The starting design was a 64-residue minibinder that laid two helices against a mostly helical patch of a Bacillaceae transposase. All structures and binding outcomes described here are computational predictions, not measurements.

Target sequence: MSKITFSTKDINILQKNPNIQRVSERSITYTDDFKNRFIDEYQTGKFPRQIFEENGFNVEIIGIKRIEQSAYRWKKAVAVFRTSDRAIFIQQTRFFY

Starting design: MREIFEEFRRRFRLMLAMYRREFEEVLRNGGDPEALINMLKIYRHEMKFFMRQFLDELEEELSQ

The predicted pose of the binder on its target:
């Protein structure tokens, strides 16, 4: 398990990104708008780091593991509400909790 | 099932094309071996994640 904490310098950089709702030494909270945009862009064929970098994030600051954990969590949360209509929940979910 | 393989093949080709562009950019900017090695570490993580998503999707299709 990697230890992931952000320096004060990195927190300052991250806080300037409009896709960040809140950031601390140990956690990032993204806006719901960014999470939804991520899912939409992922469906077009872009991979997680590409989407994050296109939205102003630096992989050296966030780290690839955190990006992939977020992608997995958000993708899996959408899939949990899936029924036989596999497209129904991607655009309308509130489970980014 | 065939559509899942084709879609992931398409995504894989796009990913490799971006890797090539990124690697060539570092080479053009001096080719720092440490930067290149760091990029390969990132690519390794991404390849593992990509393959897991692919295999999970296949498993889900088989499970209905």
């Amino acid at each position: 398990m990697s230890k992931i904490t952000f320096s004060t310098k990195d927190i300052n950089i991250l806080q300037k990104n409009p896709n960040i709702q809140r950031v601390s030494e140990r956690s990032i909270t993204y806006t719901d708008d960014f999470k939804n945009r991520f899912i939409d862009e992922y469906q077009t064929g872009k991979f997680p780091r590409q989407i994050f970098e296109e939205n102003g994030f630096n992989v050296e600051i966030i780290g690839i593991k955190r990006i992939e954990q977020s992608a997995y969590r958000w993708k899996k949360a959408v899939a949990v509400f899936r029924t036989s209509d596999r497209a129904i929940f991607i655009q309308q979910t509130r489970f980014f909790y | 099932m065939r559509e899942i393989f084709e879609e992931f093949r398409r995504r894989f080709r796009l990913m490799l094309a971006m890797y090539r562009r990124e690697f060539e950019e570092v080479l053009r900017n001096g080719g720092d071996p440490e930067a290149l090695i760091n990029m390969l570490k990132i690519y390794r993580h991404e390849m593992k994640f990509f393959m897991r998503q692919f295999l999970d999707e296949l498993e889900e299709e088989l499970s209905q």

On the binder's first helix, Arg11 reached the target's Tyr42 and Gly45, Met15 and Met18 rested against its Phe47, and Glu22 paired with its Arg49. On the second, Ile42, His45, Glu46 and Phe49 covered the target's Arg49 and its helical stretch from Ile64 to Tyr72. All mutations below are in the binder.

The first candidate, glutamate 22 to alanine with glutamate 60 to valine, ranked far lower than the start. No reliable binding mode emerged. Alanine could not keep the salt bridge to the target's Arg49, whereas the binder's Glu60, on the second helix, had no stable contact to lose. The bridge was the likelier cause, though this pair could not establish that.

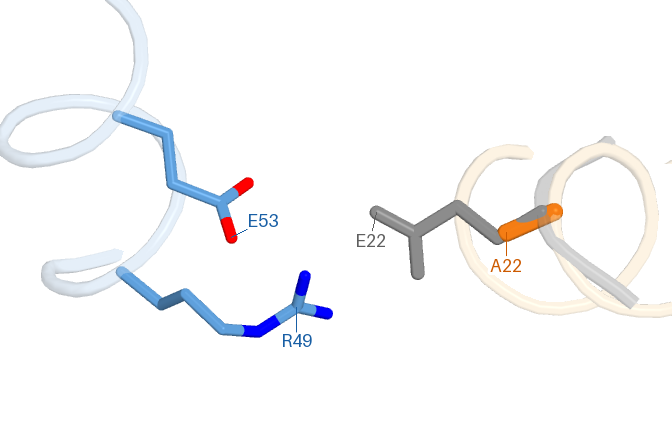
Glutamate 22 to alanine, overlaid on the earlier pose by the target's Arg49 and Glu53, with the old side chain gray, the new one orange and target residues blue. Each close-up shows one of several predicted models, with close polar atoms joined by dashes; the description keeps to bonds found in a majority of the models.

Methionine 15 to leucine was favored by the calculation and became the best design so far. Both side chains lay against the target's Phe47, and the binder's Phe49 lost touch with Tyr72, so the contacts did not explain the gain. Leucine, being less flexible, may have paid less to settle against the ring.

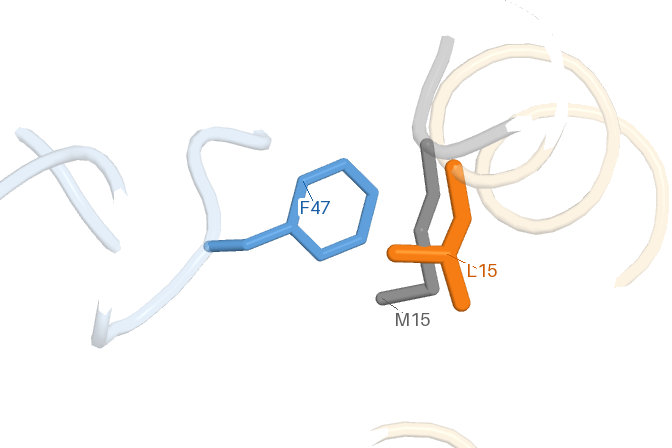
Methionine 15 to leucine beside the target's Phe47.

On that leucine-bearing design, leucine 14 to alanine left the ranking about the same and was not kept. Alanine still reached the target's Phe47 from the first helix, suggesting that a large side chain was unnecessary here.

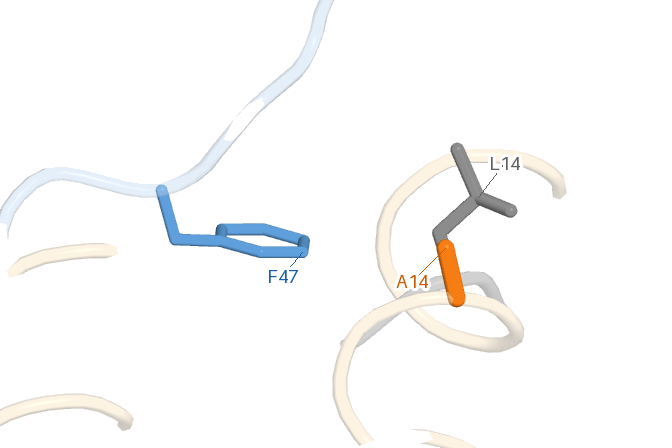
Leucine 14 to alanine beside the target's Phe47.

Glutamate 57 to arginine also ranked about level and was set aside. This second-helix position lost its salt bridge to the target's Lys75, while the binder's Arg11 gained contact with Phe47. The bridge was apparently dispensable, as exposed ion pairs often are.

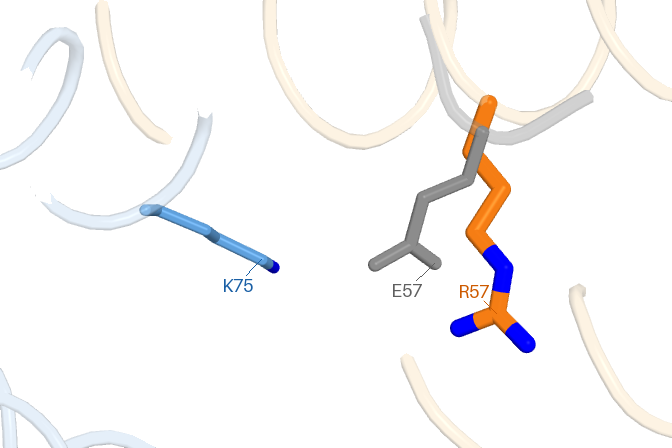
Glutamate 57 to arginine near the target's Lys75.

The calculation strongly disfavored glutamate 22 to tyrosine combined with isoleucine 42 to valine. It could not place the binder with confidence. Tyrosine removed the charge facing the target's Arg49, and valine shortened a side chain that had covered Arg49 and Ile64. Either could have contributed.

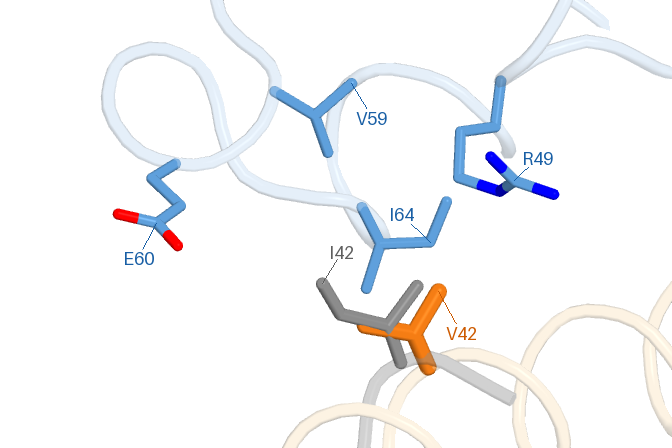
Isoleucine 42 to valine among the target's Arg49, Val59, Glu60 and Ile64.

Glutamate 22 to arginine, on its own, ranked far lower. Again there was no dependable pose. Arginine might have suited the target's nearby Glu53, but it put a positive charge against Arg49. Every candidate lacking Glu22 had fared similarly, which suggested that its salt bridge helped locate the binder.

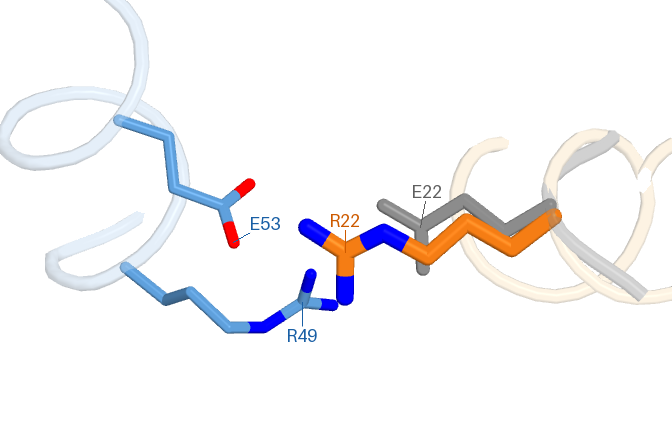
Glutamate 22 to arginine, overlaid on the earlier pose by the target's Arg49 and Glu53.

With glutamine 53 to leucine, the ranking hardly moved, and glutamine stayed. This second-helix position traded a hydrogen bond to the target's Lys75 for nonpolar contact with Tyr72, which the binder's Phe49 also regained. The exchange seemed roughly even.

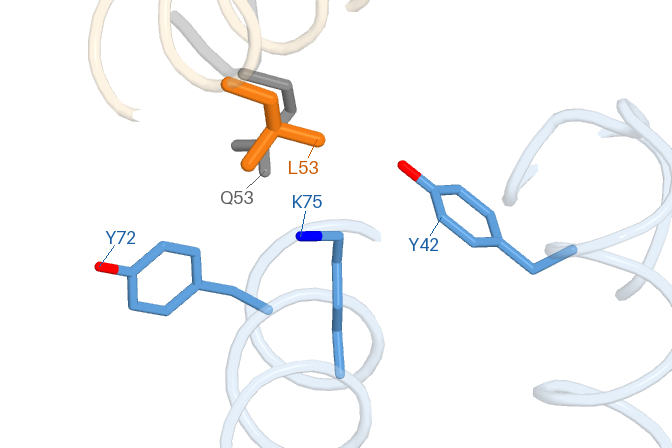
Glutamine 53 to leucine near the target's Tyr42, Tyr72 and Lys75.

A candidate pairing leucine 15 to arginine with phenylalanine 49 to isoleucine ranked far lower. The binder adopted another pose, with Arg15 only grazing the target's Arg82 and Ile49 against its Phe81. Each helix had lost a nonpolar contact at the original site, so neither mutation could be singled out.

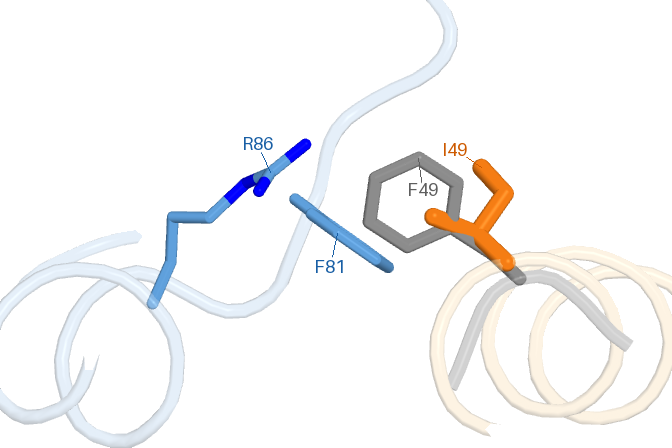
Phenylalanine 49 to isoleucine by the target's Phe81 and Arg86, with the old binder overlaid on the new pose.

Methionine 18 to lysine was heavily disfavored. Methionine had nestled against the target's Phe47 and Gln50, but lysine found no lasting partner. The binder shifted, pulling its Leu14 off Phe47 and its Glu46 off Ile64. A positive charge probably fitted poorly on this nonpolar patch close to the target's Arg49.

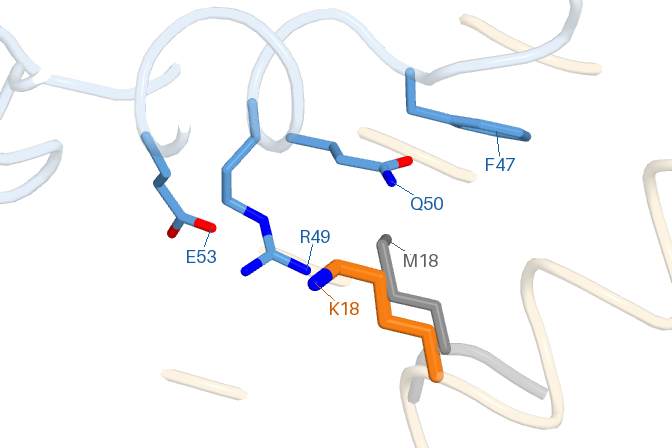
Methionine 18 to lysine near the target's Phe47, Arg49, Gln50 and Glu53.

Phenylalanine 49 to tyrosine ranked lower. The ring kept contact with the target's Glu68 but left Ala71. The binder's Glu46 lost its backbone hydrogen bond with Glu68, and their negative charges drew close. Despite new contacts with the target's Tyr42 elsewhere, the added hydroxyl seemed to disturb the ring's seating.

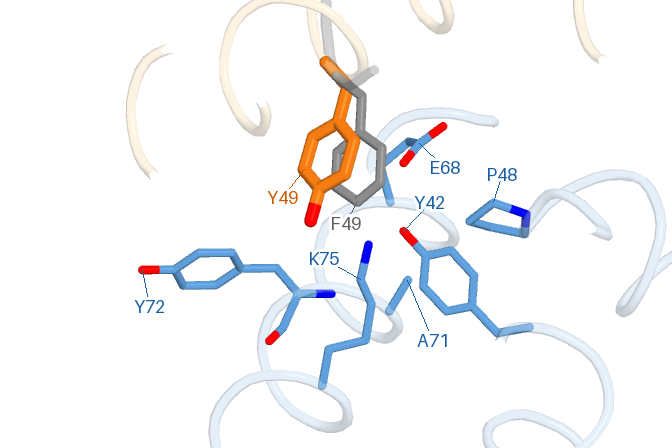
Phenylalanine 49 to tyrosine among the target's Tyr42, Glu68, Ala71 and Tyr72.

The calculation disfavored leucine 14 to tyrosine. Tyrosine kept contact with the target's Phe47 and hydrogen-bonded to Gln50, but the binder's Met18 came off Phe47 and its Asn38 lost a hydrogen bond to the target's Glu60. Since alanine had been tolerated, the larger ring may have crowded out a more useful neighbor.

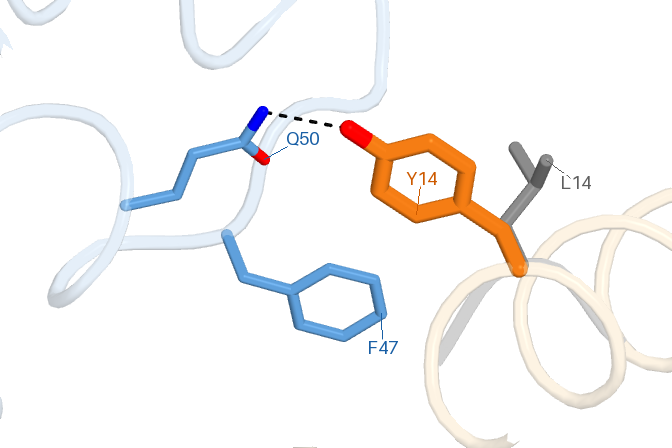
Leucine 14 to tyrosine beside the target's Phe47 and Gln50.

Phenylalanine 50 to glutamate ranked higher and joined Leu15 in the best design so far. From the second helix, phenylalanine had touched only the target's Phe47. Glutamate kept that contact and also lay against Tyr42, hydrogen-bonding to it. The binder's Arg11 drew against both rings and made another hydrogen bond to Tyr42, although Asn38 lost its bond to the target's Glu60. A side chain with a nonpolar stem and a polar tip plausibly suited this mixed surface.

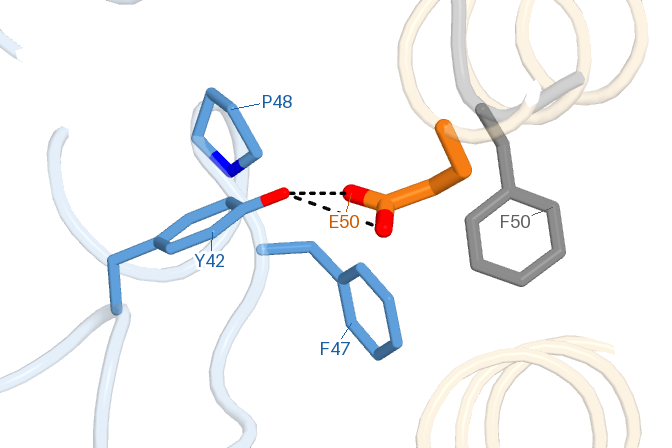
Phenylalanine 50 to glutamate beside the target's Tyr42, Phe47 and Pro48.

Against this updated design, leucine 14 to alanine with leucine 15 to histidine ranked far lower. His15 still touched the target's Phe47, but Ala14 and the binder's Arg11 did not, and Met18 left Gln50. Alanine's earlier tolerance cast suspicion on the more polar histidine, though that result had come before Glu50 was added.

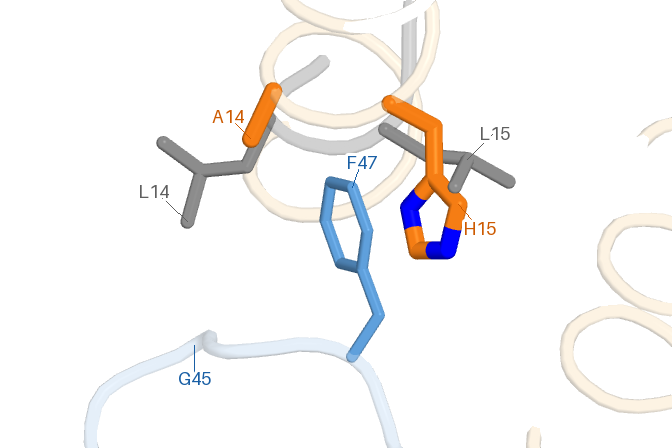
Leucine 14 to alanine and leucine 15 to histidine near the target's Gly45 and Phe47.

Glutamate 46 to aspartate together with glutamate 50 to aspartate was strongly disfavored. The binder had no convincing placement. Both charges remained, but each side chain was one carbon shorter. Reach probably mattered for Glu46's bridge to the target's Arg49, for Glu50's bond to Tyr42, or for both.

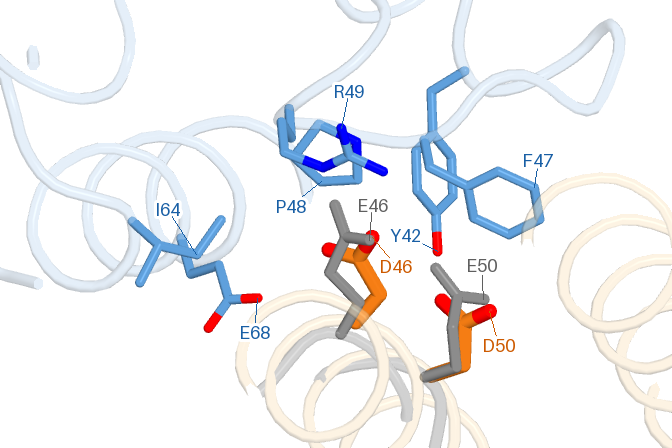
Glutamates 46 and 50 to aspartate, overlaid on the earlier pose by the target's Tyr42, Phe47, Arg49 and Glu68.

Arginine 10 to threonine plus glutamate 46 to phenylalanine also ranked far lower. The pose became uncertain. Arg10, on the first helix, had hydrogen-bonded to the backbone of the target's Thr44, and phenylalanine could not replace Glu46's pairing with Arg49. The two effects could not be separated.

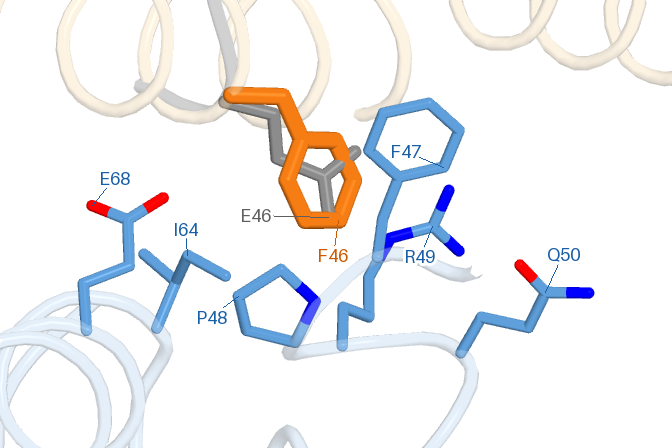
Glutamate 46 to phenylalanine, overlaid on the earlier pose by the target's Arg49, Ile64 and Glu68.

Histidine 45 to serine was neither favored nor disfavored, so histidine remained. Serine gave up contact with the target's Ile64 and hydrogen-bonded to Glu68, while the binder's Met18 slipped off Gln50. The new bond may have just offset the lost packing.

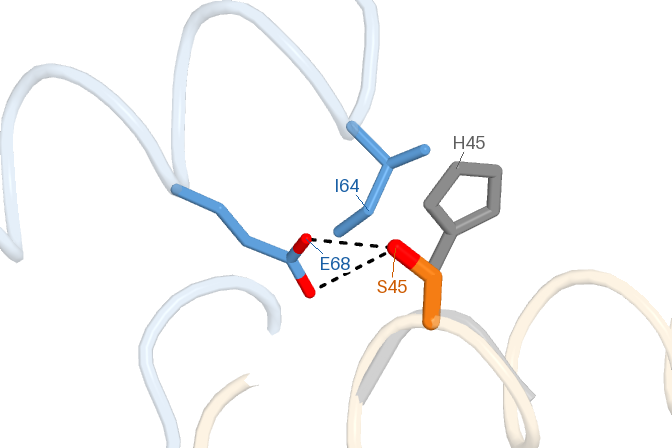
Histidine 45 to serine near the target's Ile64 and Glu68.

Combining leucine 15 to glutamate with phenylalanine 49 to methionine sent the ranking far lower. No trustworthy complex was predicted. One mutation put a charge where leucine had met the target's Phe47. The other removed a ring that by then touched the target's Tyr42, Pro48, Glu68, Ala71 and Tyr72. Both were plausible causes.

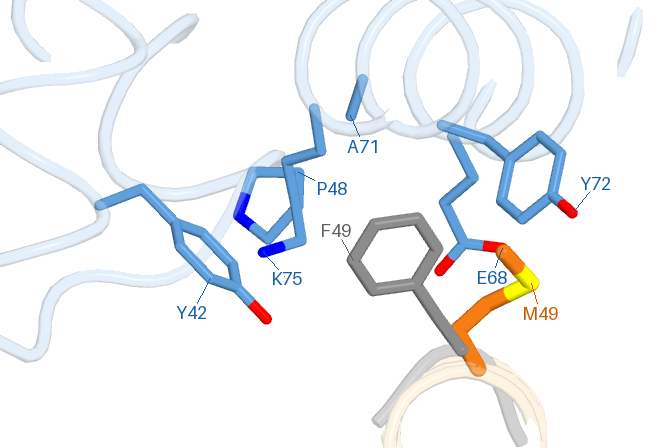
Phenylalanine 49 to methionine, overlaid on the earlier pose among the target's Tyr42, Pro48, Glu68, Ala71 and Tyr72.

Leucine 14 to lysine with leucine 15 to arginine was sharply disfavored. The binder sat differently, and neither new side chain held a contact. Both leucines had rested on the target's Phe47, and two positive charges were presumably poor substitutes for that nonpolar cover.

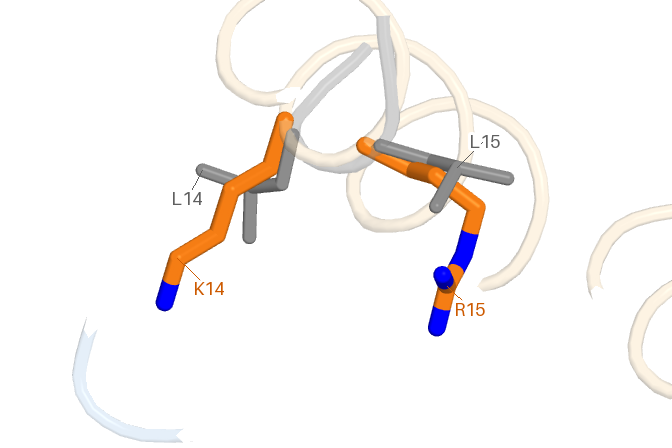
Leucine 14 to lysine and leucine 15 to arginine, with the old binder overlaid on the new pose and no target residue near enough to draw.

Methionine 39 to arginine with histidine 45 to serine ranked higher, and both were kept. Ser45 now touched the target's Ile64 as well as bonding to Glu68. The binder's Ile42 and Glu46 regained Ile64, while Arg11 lost its hydrogen bonds to Tyr42. Serine alone had been neutral, which pointed to Arg39, by itself or in combination. Yet this second-helix position had gone from no stable contact to sitting near the target's like-charged Arg49, so its own contacts offered no explanation.

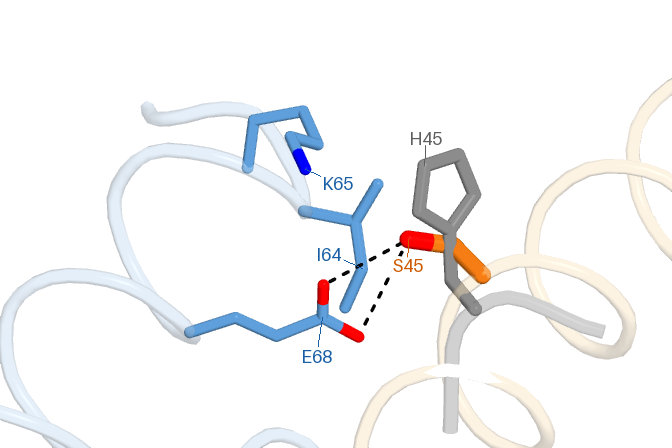
Histidine 45 to serine near the target's Ile64, Lys65 and Glu68.

That candidate was the best overall, carrying Leu15, Arg39, Ser45 and Glu50. It ranked far higher than the start, and its interface was predicted with confidence.

Final design: MREIFEEFRRRFRLLLAMYRREFEEVLRNGGDPEALINRLKIYRSEMKFEMRQFLDELEEELSQ

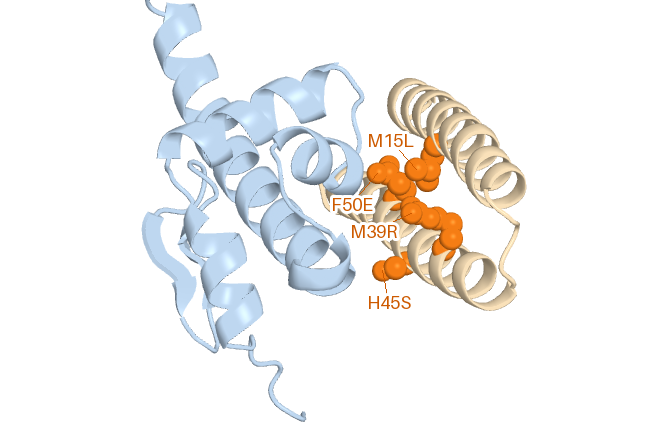
The final complex, with the target pale blue, the binder pale orange and the side chains that differ from the start as orange spheres.

For this target, the predictions favored nonpolar cover for the loop residue Phe47, from leucine at binder position 15 and methionine at 18. They favored glutamates at 22 and 46 facing the target's Arg49, with the clearest evidence for 22. On the second helix, they preferred phenylalanine at 49 against the target's Ala71 and Tyr72, and glutamate over phenylalanine at 50, although Glu50's hydrogen bond to Tyr42 was absent from the final model. Arg39 with Ser45 was favored for less certain reasons, and positions 53 and 57 seemed more forgiving.

The predictions argued against charged residues at positions 15 and 18 beside the target's Phe47, tyrosine at 14 or 49, shortening the glutamates at 46 and 50 together, and giving up the negative charge at 22.